Mutating a minibinder against a bacterial DUF1569 protein

The target was a bacterial protein containing a DUF1569 domain, and the sequence used may cover only that domain. The site was a largely hydrophobic helix with its flanking loops.

Target sequence: MGNLLNESDRKELSNRLARLTPDAKPLWGKMTPGHLLAHLIDLFEVTFAERPVTVRKGLMNSAFGRWMLSTMPLPKNAKTDPEYLKRPVGNFEQDKAKVQDYIQRFAAPEKFTFGASPWVGQMTPEQWAKSHYTHLAHHLKQFNL

Starting binder, a three-helix design of 63 residues: ELPKLTKKQQKRAVKLFKELAKQNGGELSDEEAEAFLTVFANQYEDASDEEIEDALDKLAELL

Folding the sequences together gives this model.
Amino acid sequence: MGNLLNESDRKELSNRLARLTPDAKPLWGKMTPGHLLAHLIDLFEVTFAERPVTVRKGLMNSAFGRWMLSTMPLPKNAKTDPEYLKRPVGNFEQDKAKVQDYIQRFAAPEKFTFGASPWVGQMTPEQWAKSHYTHLAHHLKQFNL
Amino acid sequence: ELPKLTKKQQKRAVKLFKELAKQNGGELSDEEAEAFLTVFANQYEDASDEEIEDALDKLAELL
Repeated sequence: MGNLLNESDRKELSNRLARLTPDAKPLWGKMTPGHLLAHLIDLFEVTFAERPVTVRKGLMNSAFGRWMLSTMPLPKNAKTDPEYLKRPVGNFEQDKAKVQDYIQRFAAPEKFTFGASPWVGQMTPEQWAKSHYTHLAHHLKQFNL
Repeated sequence: ELPKLTKKQQKRAVKLFKELAKQNGGELSDEEAEAFLTVFANQYEDASDEEIEDALDKLAELL
């Protein structure tokens, strides 16, 4: 299980992300590289409490729900929470650099505030780090990286 | 809203969720397990049978 708290996992994903180009075609789905970067920034903004989110009340907001979100494998056509589809596509190189910076924040998680997931509530830095590794690796595979 | 999971896959998933919850400091009611099944089914709505079975096998490996 990958984990952005691990230096080797951060280096792996950062190196793979660096190879993403603006015109890359996905192996499945219709996501573009620009949409991917915007989507990732949406998710990291929620992760680091940089914008407010509404946390759903429900059975998913539980210790088991948080465990599942940090552990669960993703299918190729996994559904995305609308909270992670708000950001418009921006400048490709600036957005890619921003995602790289977010990844590197996990080198010193104690320096940052971590937010709540809209589905499952407040997650620990480790739960966020595991969730982000799985999610980013999934999308990198989507682009054959 | 048509489920893509077979009844056998649904029963297997519910059993796995309940067992995994027990290992992780909790016990799921039937209502909680059905809620997690609904989320799982929605996420795997367009997945192949092989992809669904692989996901269930990976969950079973965590027991």

The binder initially covered target L59 and M60 in one loop, F64, W67 and M68 in the helix, and M72 through K79 in the next loop. Every structure and binding outcome here is a computational prediction, and none comes from an assay. Each mutant was compared with the reference, the best design up to that point.

The first mutant combined F to Y at position 36 with Q to K at position 43, and predicted binding was reduced. In binder helix 2, F36 had rested against target M60, F64, G65 and M68, while Q43 had hydrogen-bonded to the backbone of target K79. The mutant could not be placed reliably. A hydroxyl among nonpolar residues or a positive charge beside K79 could have been responsible.

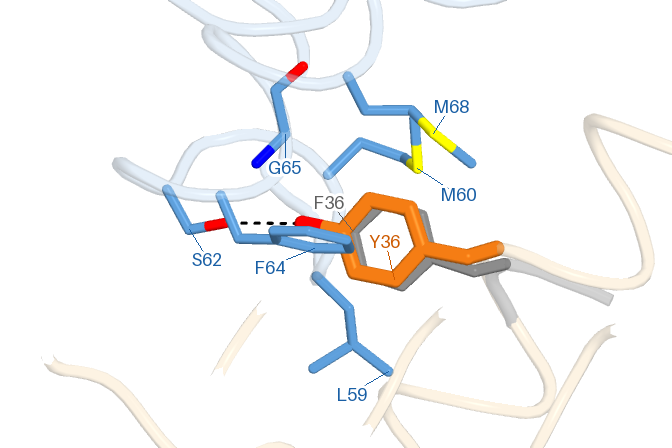
F to Y at binder position 36 near target M60, F64, G65 and M68, with the old side chain gray, the new one orange and target residues blue. The close-ups each come from a single predicted structure, whose polar contacts are dashed; the text counts only contacts that most of the models share.

With F to L at position 36 alone, predicted affinity decreased sharply. No dependable binding mode remained. Leucine kept the position hydrophobic, so the patch around target F64 and M68 probably needed the size and flat face of the ring.

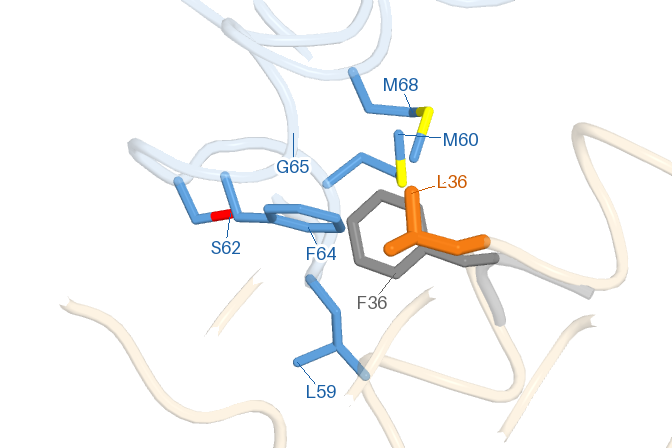
F to L at binder position 36, with target M60, F64, G65 and M68.

Pairing L to S at position 20 with E to Y at position 51 gave a mutant far inferior by the score. L20, in helix 1, had covered target F64 and W67. E51, in helix 3, had lain against target P75 and hydrogen-bonded to the K76 backbone. The new complex was uncertain, but serine offered little nonpolar surface, and tyrosine may have been unable to make that bond.

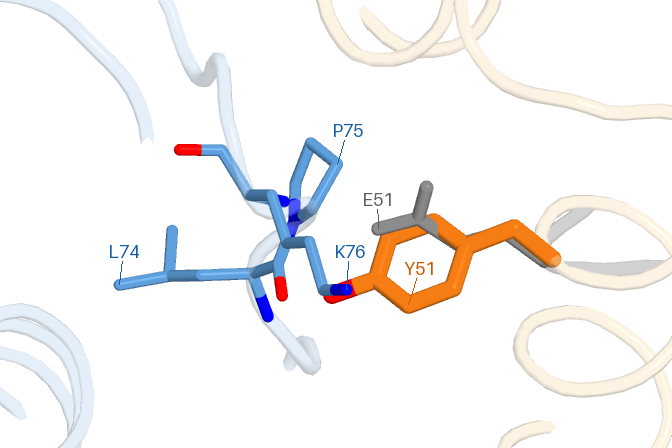
E to Y at binder position 51, laid onto the reference pose, near target P75 and K76.

Predicted binding was reduced by A to E at position 21 together with Q to L at position 43. A21, in helix 1, had touched target F64, an unpromising neighbor for a carboxylate, and leucine lacked the amide that had bonded to target K79. With no trustworthy pose, the two effects could not be separated.

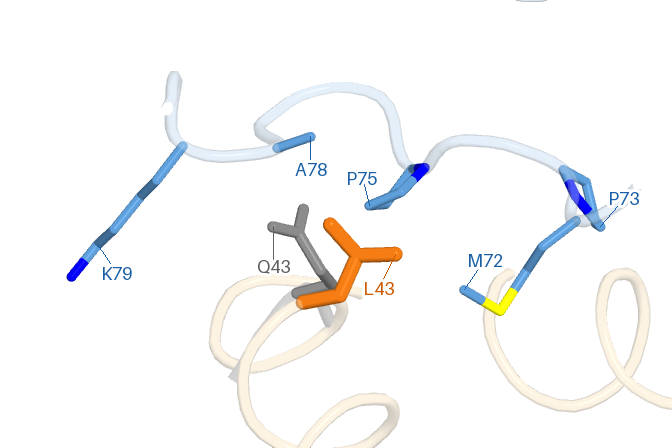
Q to L at binder position 43, with target M72, P75, A78 and K79.

E to D at position 51 with I to Y at position 52 greatly decreased predicted affinity. The binder's placement became unclear. Aspartate kept the charge but may have been too short to reach the target K76 backbone. I52, also in helix 3, had made no consistent target contact, so a bulky ring there might instead have disturbed the binder's fold.

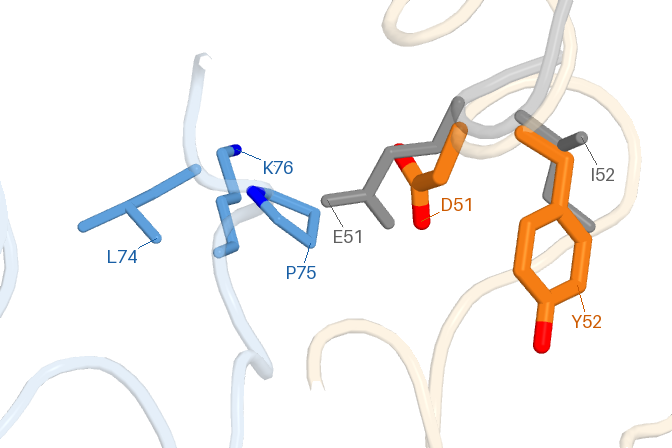
E to D at binder position 51 and I to Y at 52, near target L74, P75 and K76.

A mutant carrying L to V at position 20 and Y to F at position 44 was much inferior by the score. Y44, in helix 2, had leaned on target P75 and hydrogen-bonded to the P73 backbone. Phenylalanine removed its hydroxyl, and valine had less reach toward target F64 and W67. Either could explain why no convincing complex emerged.

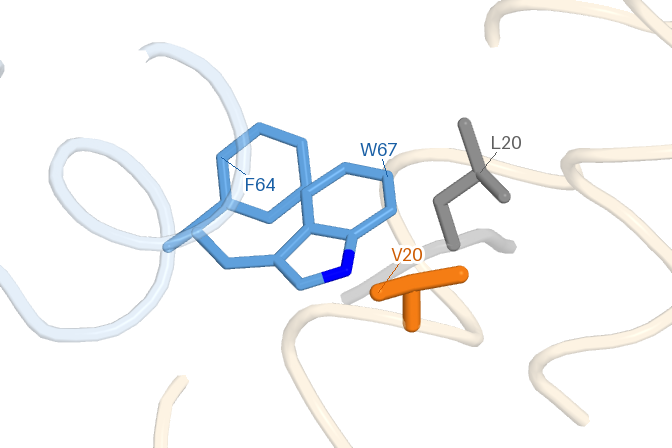
L to V at binder position 20, beside target F64 and W67.

When F to M at position 17 accompanied Y to F at position 44, predicted binding was strongly reduced. F17, in helix 1, had contacted target F64 and M68, and where methionine sat could not be established. The missing hydroxyl at 44 was a suspect shared with the previous mutant, though neither isolated it.

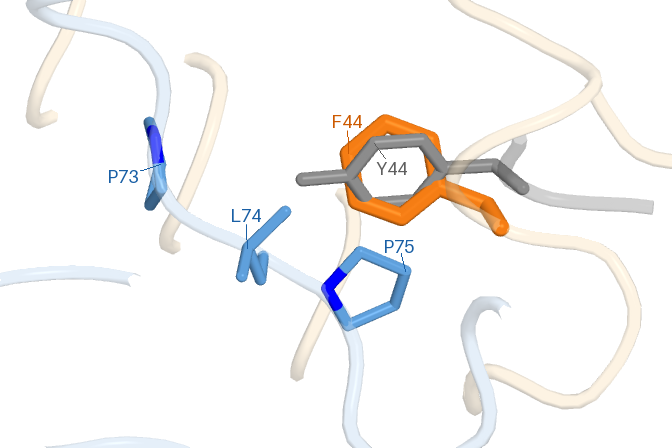
Y to F at binder position 44, beside target P73, L74 and P75.

The single mutation K to P at position 58 caused a large decrease in predicted affinity. K58 had lain against target P73, and the mutant had no reliable pose. Proline lacks a backbone amide hydrogen, so distortion of helix 3 may have mattered more than the lost contact.

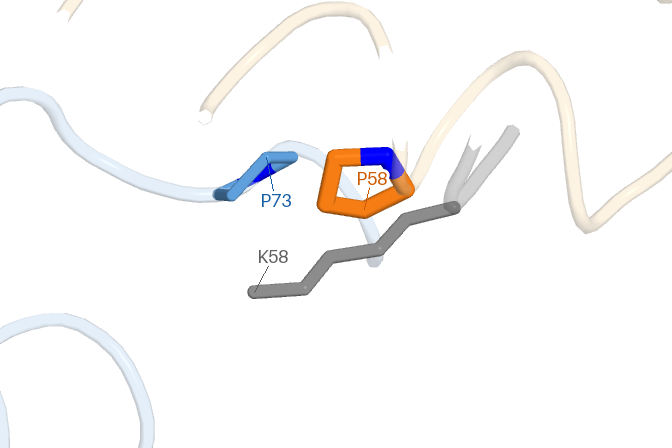
K to P at binder position 58, next to target P73.

With A to S at position 21 and L to Y at position 59, predicted binding was improved. Serine stayed against target F64, as alanine had. Binder L59, in helix 3, had only grazed target M72, whereas tyrosine spread across W67, T71, M72 and P73. That broader coverage seemed the likelier cause, although neither mutation was tested alone.

Elsewhere, binder F36 picked up target L59, V39 reached target W119, and Q43 met target M72. Binder L20, F40 and N42 lost touch with target F64, M72 and K79, respectively. Both mutations entered the reference.

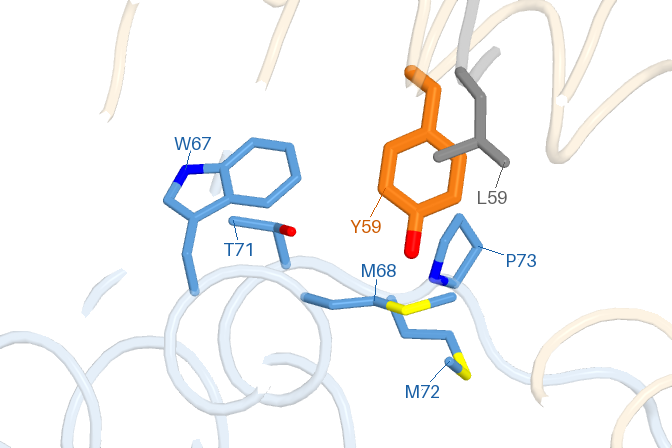
L to Y at binder position 59, with target W67, M68, T71, M72 and P73.

Against this new reference, E to D at position 51 plus K to E at position 58 was far inferior by the score. The binding mode was unresolved. The shorter acid again put the bond to target K76 at risk, while the charge reversal beside target P73 made an already acidic helix 3 more negative.

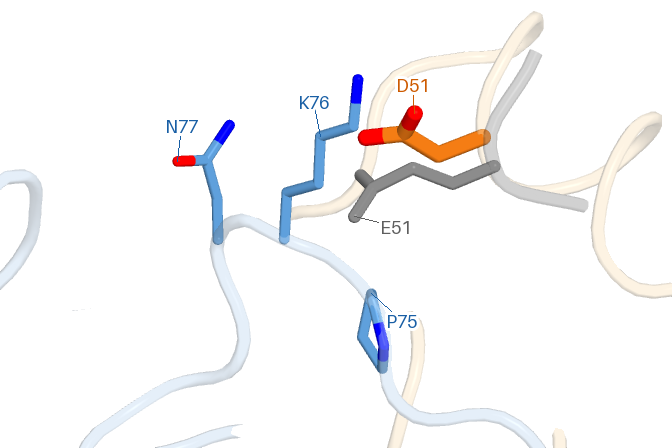
E to D at binder position 51, near target P75, K76 and N77.

Predicted affinity decreased steeply with A to M at position 47 and E to I at position 51. A47, in the loop before helix 3, had just brushed target P75. The model gave no firm placement, but methionine may have crowded that spot, and isoleucine's side chain could not hydrogen-bond to target K76.

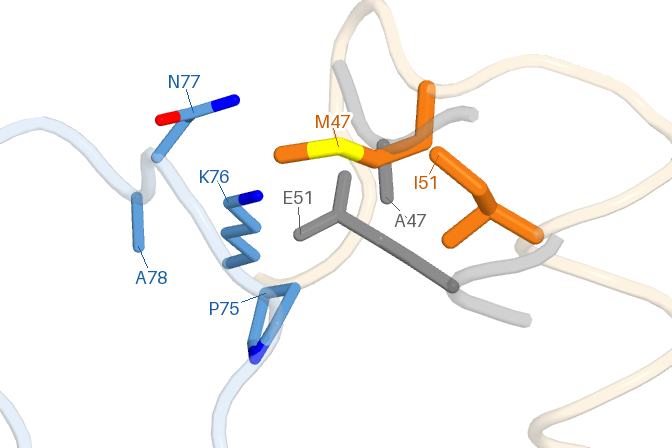
A to M at binder position 47 and E to I at 51, with target P75, K76, N77 and A78.

Combining E to Y at position 32 with F to K at position 36 greatly reduced predicted binding. E32, in helix 2, had touched target L59, and F36 had spanned the patch from L59 to M68. No credible pose was found. A charge in that oily patch was the more plausible culprit, given that even leucine had been a poor substitute.

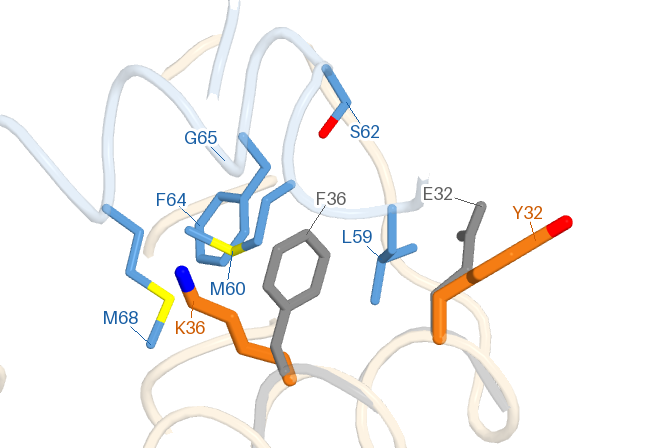
E to Y at binder position 32 and F to K at 36, laid onto the reference pose, near target L59, M60, F64 and M68.

F to I at position 17 with Q to M at position 43 increased predicted affinity. Isoleucine held on to target F64 but gave up M68. In the reference, Q43 had rested only on target M72, and methionine extended that contact to W119, as might suit a long, flexible, nonpolar side chain. Binder Y59 also gained a hydrogen bond to the target M68 backbone. The credit could not be divided, and both mutations were carried forward.

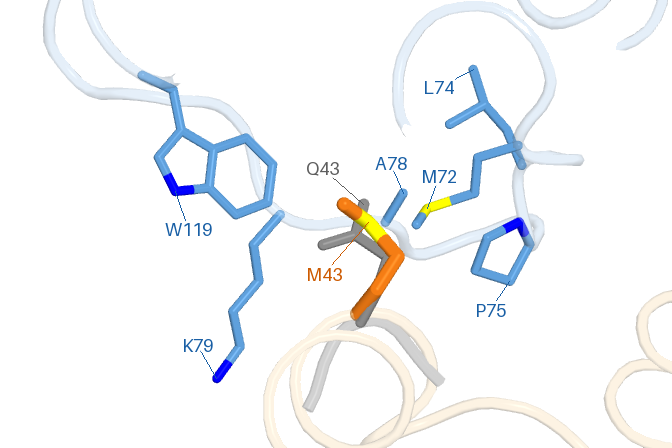
Q to M at binder position 43, with target M72, P75, K79 and W119.

The mutant with L to F at position 62 was far superior by the score. This helix 3 position touched target W67 and T71 both before and after, so the partners alone did not explain the gain, though the ring probably covered them more fully. Binder F40, Y44 and A47 also gained contacts with target M68, M72 and P75, respectively, suggesting a snugger fit overall. This became the reference.

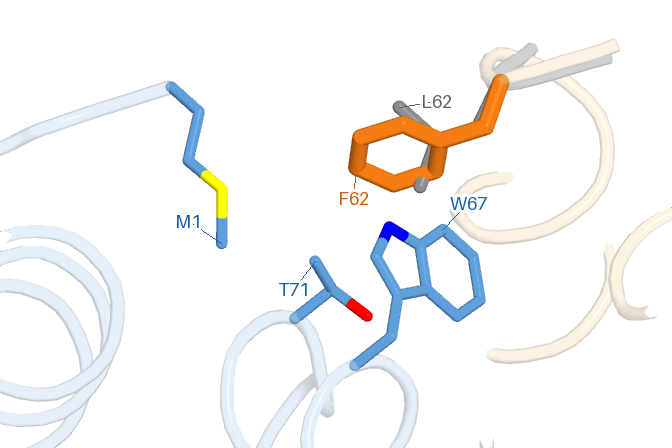
L to F at binder position 62, with target M1, W67 and T71.

Y to I at position 44 brought a large reduction in predicted binding. Tyrosine had lain against target M72 and P75 while bonding to the P73 backbone, and the mutant could not be positioned with confidence. Isoleucine lacked both ring and hydroxyl. Since both mutants with phenylalanine here had also suffered, the hydroxyl probably mattered.

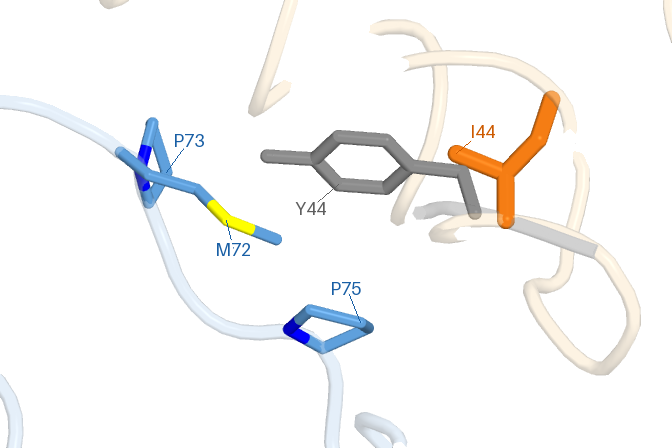
Y to I at binder position 44, laid onto the reference pose, near target M72, P73 and P75.

With N to K at position 24 and Y to K at position 59, predicted affinity decreased greatly. N24, in the loop after helix 1, had touched and hydrogen-bonded to target W67. Y59 had covered target W67, T71 and P73 and bonded to the M68 backbone. The pose was indeterminate, but lysine could replace neither asparagine's hydrogen-bond acceptor nor tyrosine's ring.

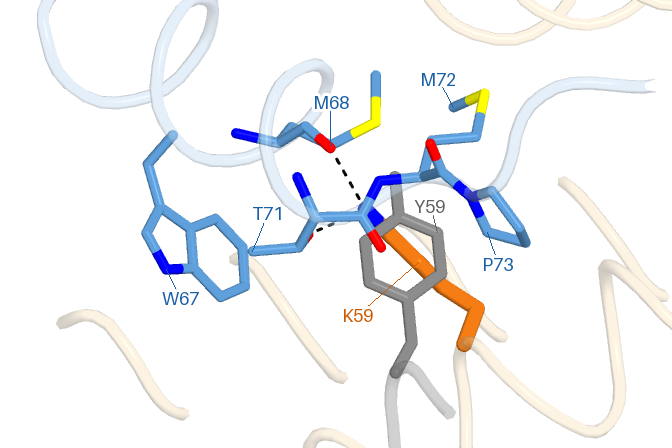
Y to K at binder position 59, with target W67, M68, T71, M72 and P73.

The best design was therefore the mutant that introduced F62, and it also carried I17, S21, M43 and Y59. It was far superior to the start by the score, with a confidently predicted interface.

Final binder: ELPKLTKKQQKRAVKLIKELSKQNGGELSDEEAEAFLTVFANMYEDASDEEIEDALDKYAEFL

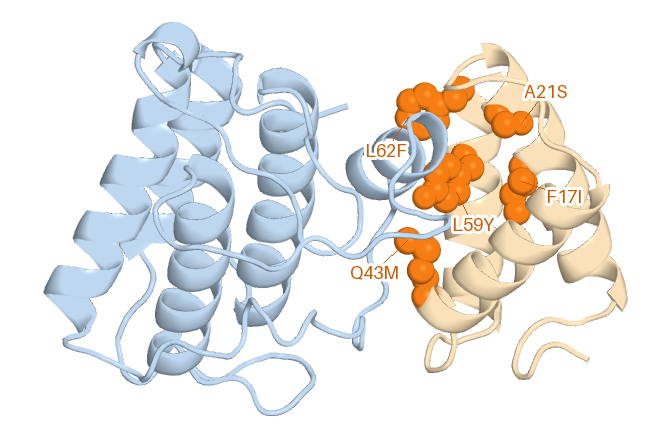
The final complex, with the target pale blue, the binder pale orange and side chains that differ from the start as orange spheres.

The predictions favored aromatic cover for the target's hydrophobic helix, with binder F36 over M60, F64 and M68, and binder Y59 and F62 over W67 and T71. Around these, the best design used binder I17, L20 and a small residue at 21 against target F64, and binder M43 between target M72 and W119. Polar groups met specific partners: binder N24 bonded to target W67, and binder Y44, E51 and Y59 to the backbone of target P73, K76 and M68, while binder E45 paired with target K79.

Single mutations gave the firmest evidence, favoring phenylalanine over leucine at 36 and 62 and tyrosine over isoleucine at 44, and disfavoring proline at 58. Less certainly, the paired mutations argued against shrinking L20, replacing E51, removing the Y44 hydroxyl or putting charges against the target's nonpolar surface.